The target is a CoA-binding domain-containing protein from Bacteroidota, and the sequence used may be one domain of it: MKKKTLVLGASLKPNRYSNIAINRLVSNNQPTVAIGLREGTVNGVTIEKEQVDFKDIDTVTLYLGAKHQPEYYEYIVSLNPKRVIFNPGTENPEFYKILKANNIEVDLACTLVMLATNQY

The site combines loops and helices, including the target's Asn15 to Arg24 stretch, its Pro88 loop and a largely nonpolar patch from Leu108 to Thr117.

The starting design is an 88-residue minibinder: SRRLFRRVVRNLINDDDFTFDSLSRDELRRFFGRLGLIFPEVFPYPYDPDAEDDDDEYGPSRKVFRSFFDYIRRQLRRDPSFRRLLFQ

Computed backbone of the complex, before any changes:
């Protein structure tokens, strides 16, 4: 099953986990959109700077530290994803409460591990 | 080394007081180095205890590796397939 994914905190730098994640999502045939600080393209995926109203987002995968997450709380809830993945280093219990109150699954996991082990 | 790796994995499973800070800088480098051999899709970068994060971008920093240590503990305890992967 395809899981349309928003990579939040996307980077153009090849050595960043979010950049690797975009490449792995695309090669796993997952529809992928991205938001980051700098516009550009990674493996055919455009990195948007703005909070674009993407439709039919199944999964949001976070590559942002907790301090940078609050400006996205309302936005992510508005996308109504099935789940939000908190990659290692992005843990935010405050956000877990908000997501759970809106019936969005909190997944404390690693996107790269899930893709590599067919658990995505 | 393989002996260090297995000791760390056993402690992660069995000892709640065993943490990232229980290991020396060299032990951490060796542990994550071994993970990179086992699981290169997830751990493509060596651990560098002196690396600093960019302020605006998520990267392979000490903070991120500390959190990976906690994630690995959770996976080892809840997922027998993950445990088997690391004890090969």

All structures and binding changes are computational predictions, not measurements. Each candidate is made from, and compared with, the parent, meaning the best design so far.

## Candidate 1

The p.Phe68Leu mutation leaves predicted binding about the same. In the binder's third helix, Phe68 rests against target Tyr17, Pro88 and Cys110. The smaller leucine reaches only Pro88, a loss that appears tolerable. The parent stays.

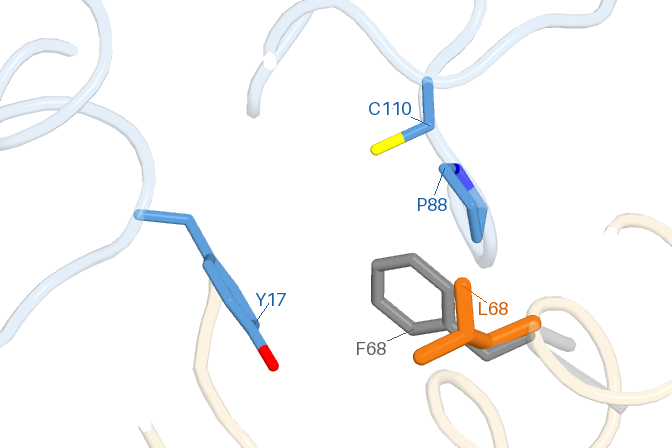
The p.Phe68Leu site, with the old side chain gray, the new one orange and target Tyr17, Pro88 and Cys110 blue. Only one of the repeated predictions is pictured each time, with dashes for its possible hydrogen bonds; the description keeps to bonds found in a majority of the models.

## Candidate 2

Of the parent and the p.Gln75Leu variant, the better predicted binder is the variant. Gln75, in the third helix, has no stable target contact, whereas leucine grazes target Val113 and may better suit that nonpolar patch. Binder Tyr71 also gains a hydrogen bond to the target's Cys110 backbone. This becomes the parent.

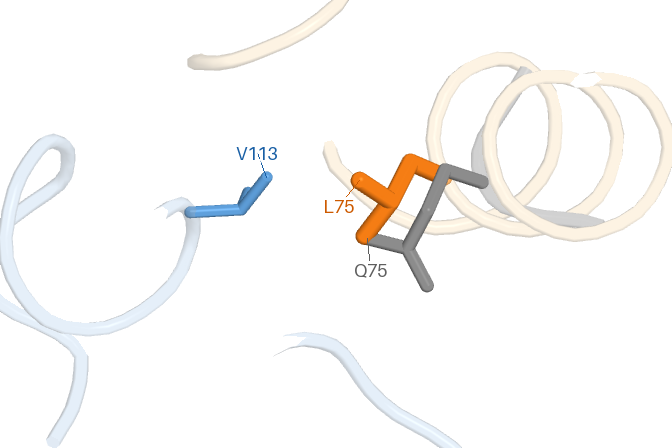
The p.Gln75Leu site with target Val113.

## Candidate 3

The p.Phe65Tyr + p.Tyr71Thr change seems to hurt modelled binding. Either ring at binder helix position 65 only brushes target Tyr17. Thr71 meets target Pro88 and Ala109 but gives up tyrosine's contacts with Cys110 and Val113, a plausible cost. Neither mutation is kept.

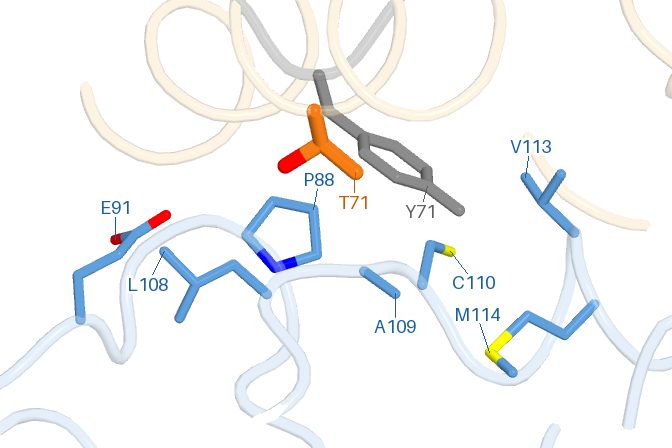
The p.Tyr71Thr site with target Pro88, Ala109, Cys110 and Val113.

## Candidate 4

The p.Glu57Pro + p.Arg74Trp pair is predicted to render the binder far less potent. The binder's loop residue Glu57 hydrogen-bonds to target Ser11 and forms salt bridges with Lys13 and Arg16; uncharged proline lies instead against target Leu37, Leu64 and His68. Trp74 loses arginine's hydrogen bond to the target's Leu108 backbone. Both mutations are dropped.

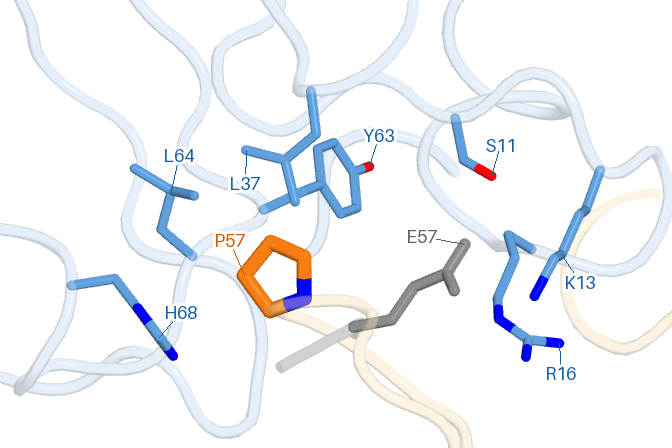
The p.Glu57Pro site with target Ser11, Lys13, Arg16 and Leu37.

## Candidate 5

Between the parent and p.Glu57Val + p.Phe68Leu, the prediction strongly favors the parent, which stays. Val57 only grazes target Arg16, and Leu68 again reaches just target Pro88. Since p.Phe68Leu alone is neutral in the starting design, losing glutamate's polar contacts is the likelier cause.

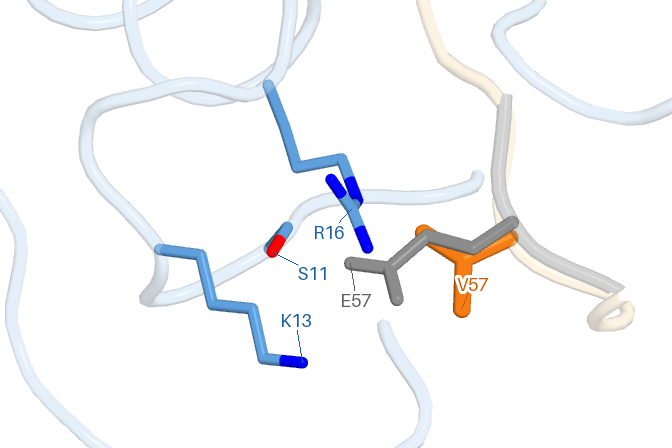
The p.Glu57Val site with target Ser11, Lys13 and Arg16.

## Candidate 6

The p.Phe65His + p.Leu75Phe change seems to hurt computed binding badly and is discarded. His65 loses a light contact with target Tyr17. Phe75 covers target Ala109, Cys110, Val113 and Met114, but the binder shifts and its Asp55 leaves target Lys67 and His68. The larger ring may not fit the original arrangement.

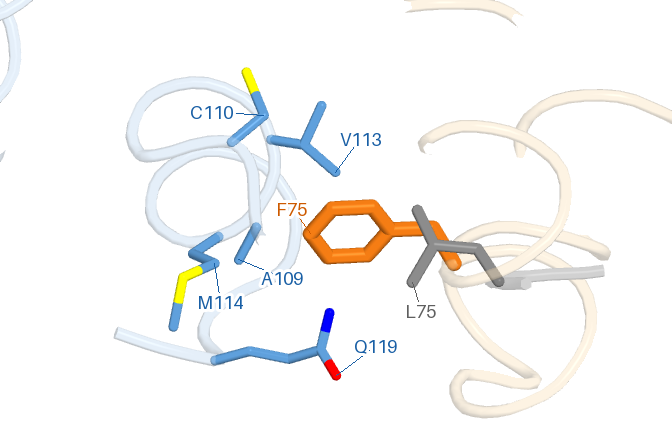
The p.Leu75Phe site with target Ala109, Cys110, Val113 and Met114.

## Candidate 7

The p.Glu41Asp mutation renders the binder neither more nor less potent in the prediction. The shorter loop side chain gains a salt bridge with target Arg24 but loses contact with Ala116, possibly an even trade. The parent stays.

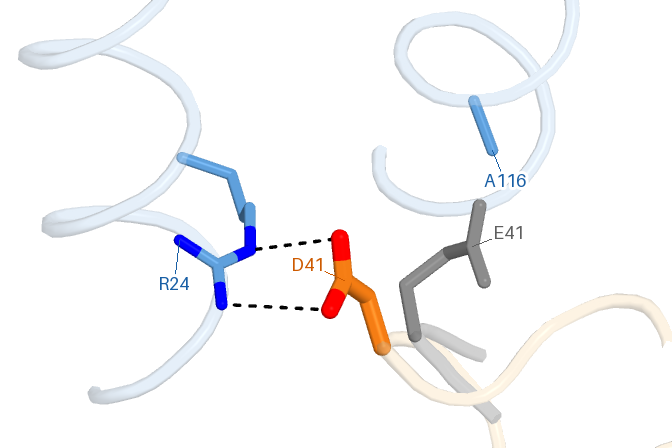
The p.Glu41Asp site with target Arg24 and Ala116.

## Candidate 8

Of the parent and p.Val42Lys + p.Tyr71Thr, the parent is expected to bind far better and is retained. The binder's loop residue Val42 sits against target Leu112 and Val113, while charged lysine finds no lasting partner. Thr71 again loses target Cys110 and Val113, and the binder moves, probably because its hold on the nonpolar patch loosens.

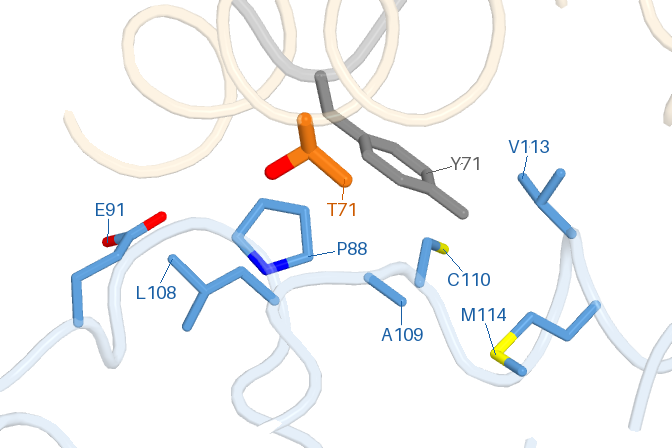
The p.Tyr71Thr site with target Pro88, Ala109, Cys110 and Val113.

## Candidate 9

The p.Asp55Ala + p.Arg74Leu change seems to do nothing to predicted binding and is not kept. Ala55, in a binder loop, loses the salt bridge to target Lys67 but retains a backbone hydrogen bond to His68. Leu74 loses the bond to target Leu108. Both lost interactions appear dispensable.

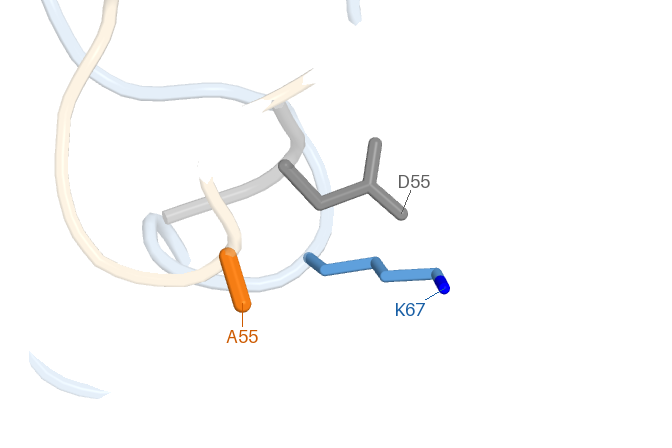
The p.Asp55Ala site with target Lys67.

## Candidate 10

The p.Tyr71Asn + p.Asp79Gln pair renders the modelled binder far less potent. Small, polar Asn71 loses tyrosine's packing against target Ala109, Cys110 and Val113, again suggesting a need for the ring. Gln79, in a binder loop, also loses aspartate's hydrogen bond to target Gln119. The parent stays.

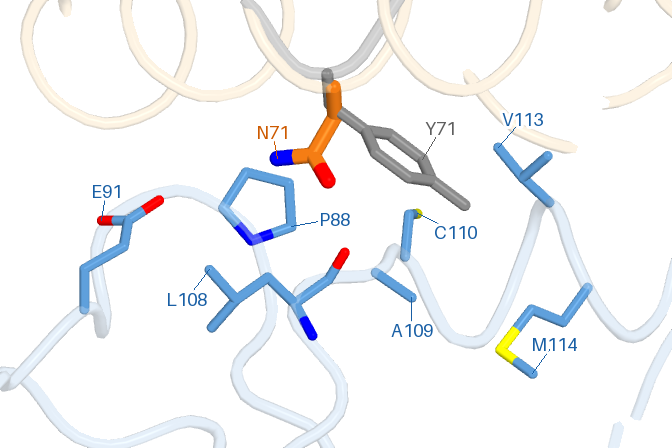
The p.Tyr71Asn site with target Pro88, Ala109, Cys110 and Val113.

## Candidate 11

Between the parent and p.Glu57Met + p.Lys63Tyr, the better predicted binder remains the parent. Like proline, Met57 exchanges target Ser11, Lys13 and Arg16 for Leu37, Leu64 and His68, apparently a poor substitute for charge pairing. Binder helix position 63 only skims target Gly89 with either side chain.

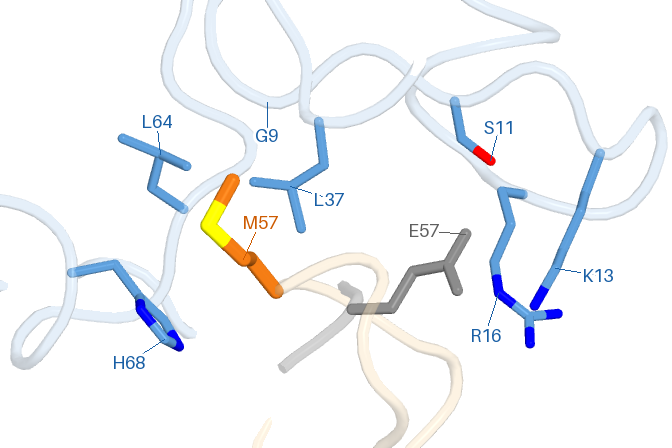
The p.Glu57Met site with target Lys13, Arg16, Leu37 and Leu64.

## Candidate 12

The p.Tyr58Asp + p.Pro60Phe change seems to help computed binding. In the binder loop, Asp58 gives up tyrosine's contacts with target Pro88 and Thr90 for a salt bridge to Arg16 and hydrogen bonds to Ser18 and the Tyr17 backbone. Phe60 settles against target Asn15 and Tyr17, where proline makes only glancing contacts. Either mutation could contribute, and both enter the parent.

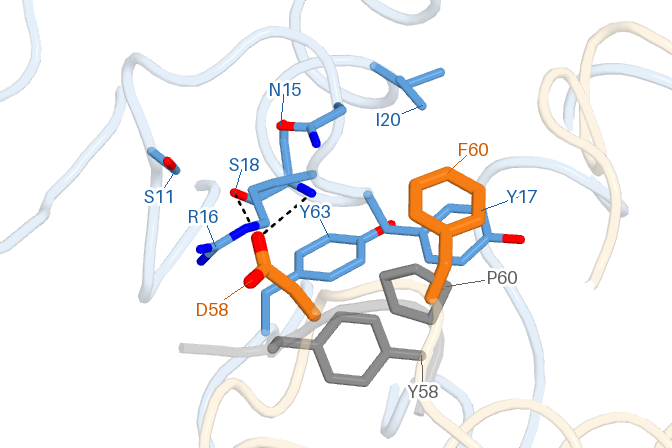
The p.Tyr58Asp + p.Pro60Phe sites with target Asn15, Arg16, Tyr17 and Ser18.

## Candidate 13

The p.Tyr71Ile mutation is predicted to render the binder less potent and is dropped. Isoleucine touches target Pro88 and Ala109 but misses Cys110 and Val113. This single substitution suggests that nonpolar character is insufficient without tyrosine's reach.

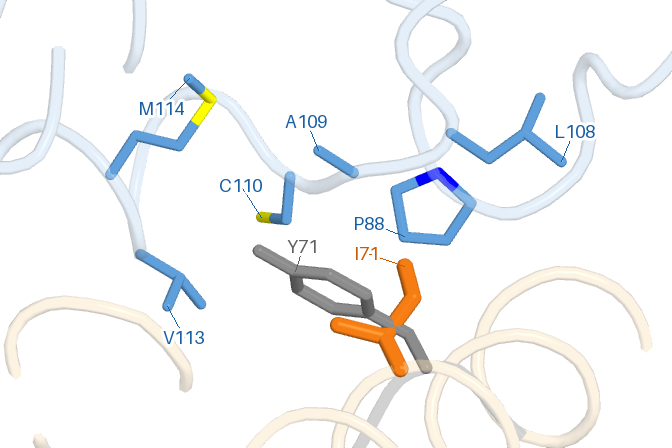
The p.Tyr71Ile site with target Pro88, Ala109, Cys110 and Val113.

## Candidate 14

Of the parent and p.Asp58Trp + p.Phe65Ile, the parent is by far the better modelled binder and stays. Trp58 abandons aspartate's polar network for contact with target Leu64, Ile65 loses touch with target Tyr17, and the binder repositions. Tryptophan may be too bulky here.

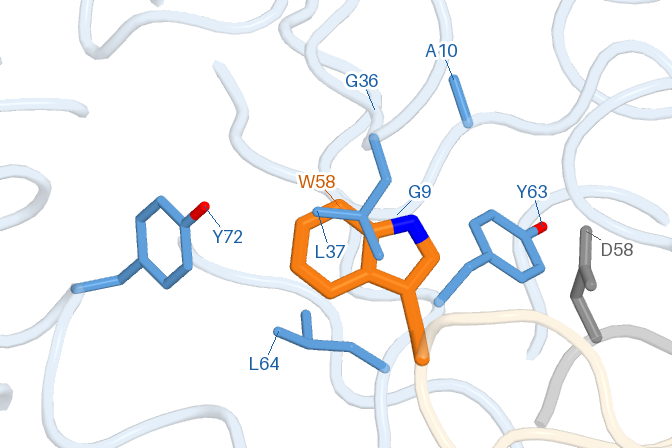
The p.Asp58Trp site, with the old binder overlaid on the new pose, near target Leu37, Tyr63 and Leu64.

## Candidate 15

The p.Asp21Glu + p.Glu41Asp change seems to help predicted binding, and both mutations are carried forward. Binder loop position 21 has no persistent target contact before or after. Asp41 forms the salt bridge to target Arg24 that brings no net gain in candidate 7, so the contacts do not explain the improvement.

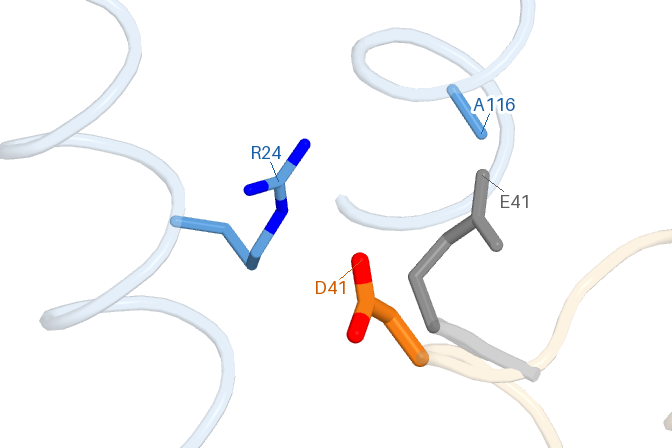
The p.Glu41Asp site with target Arg24 and Ala116.

## Candidate 16

The p.Asp56Trp + p.Phe68Tyr pair is expected to render the binder far less potent. Tyr68 keeps phenylalanine's contacts. Trp56 replaces a lightly engaged loop residue and spreads over target residues including Leu37, Leu64 and His68. However, binder Phe39, Val42 and Asp58 each lose a contact, suggesting that added bulk disturbs the fit. The parent stays.

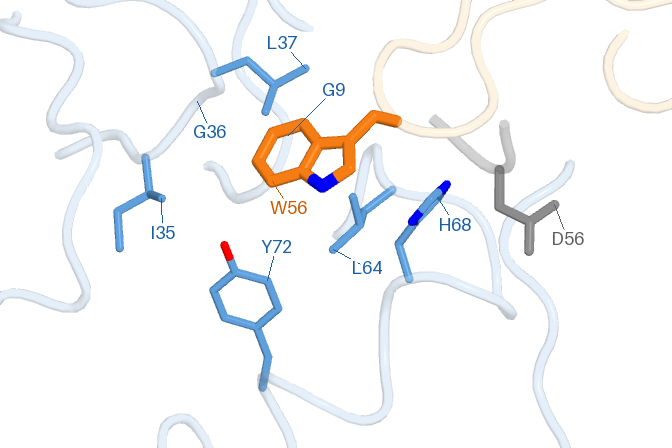
The p.Asp56Trp site, with the old binder overlaid on the new pose, near target Leu37, Leu64 and His68.

## Candidate 17

Of the parent and p.Tyr45Phe + p.Asp58Tyr, neither is the better predicted binder, so the parent stays. Binder loop position 45 still touches target Asn15. Tyr58 trades aspartate's polar network for contacts with target Pro88 and Thr90. The tie hints that binder Phe60 matters in candidate 12, although no variant isolates it.

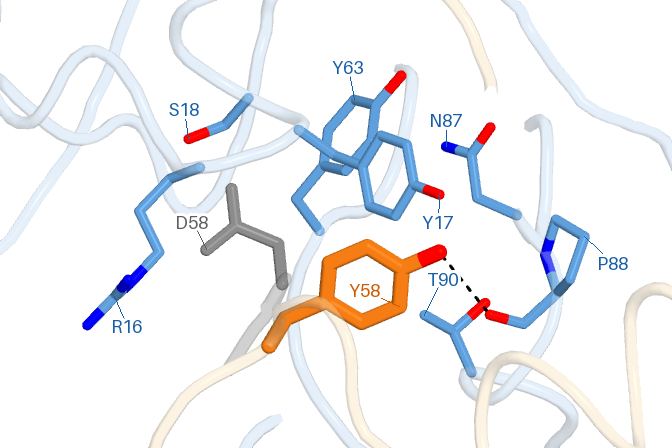
The p.Asp58Tyr site with target Arg16, Ser18, Pro88 and Thr90.

## Final design

Candidate 15 is the best overall and is predicted to bind far better than the start, with a confidently modelled interface. It carries p.Asp21Glu + p.Glu41Asp + p.Tyr58Asp + p.Pro60Phe + p.Gln75Leu.

Its sequence is: SRRLFRRVVRNLINDDDFTFESLSRDELRRFFGRLGLIFPDVFPYPYDPDAEDDDDEDGFSRKVFRSFFDYIRRLLRRDPSFRRLLFQ

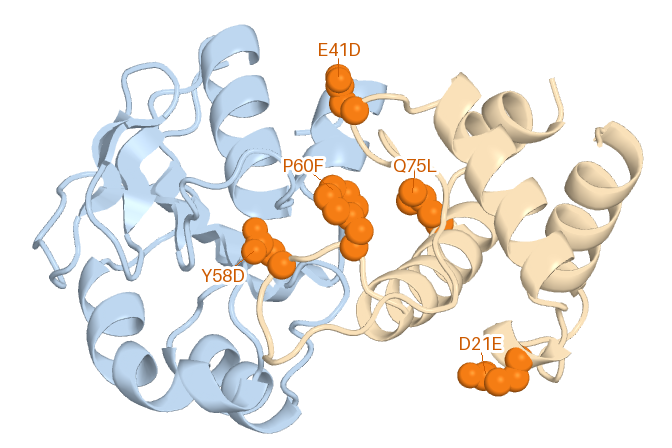
The final complex, with the target pale blue, the binder pale orange and side chains that differ from the start as orange spheres.

## What the target wants

On the target's Ala109 to Thr117 patch, the predictions favor nonpolar coverage from binder Phe39, Val42 and especially the long aromatic Tyr71, with a moderately sized leucine at 75. Binder Ser67 and Phe68 meet the target's Pro88 loop, though leucine is tolerated at 68 in the starting design.

Near the target's basic residues, they favor acidic binder side chains: glutamate at 57, aspartate or glutamate at 41, and aspartate at 58, where tyrosine also appears workable. The best design also places the binder's Phe60 ring against target Asn15, Tyr17 and Ile20.

The predictions disfavor smaller residues at binder position 71. On the less certain evidence of paired mutations, they also disfavor uncharged residues at 57, lysine at 42, phenylalanine at 75 and tryptophan at 56 or 58. Extra packing from a bulky residue seems not to pay when it comes with lost contacts elsewhere.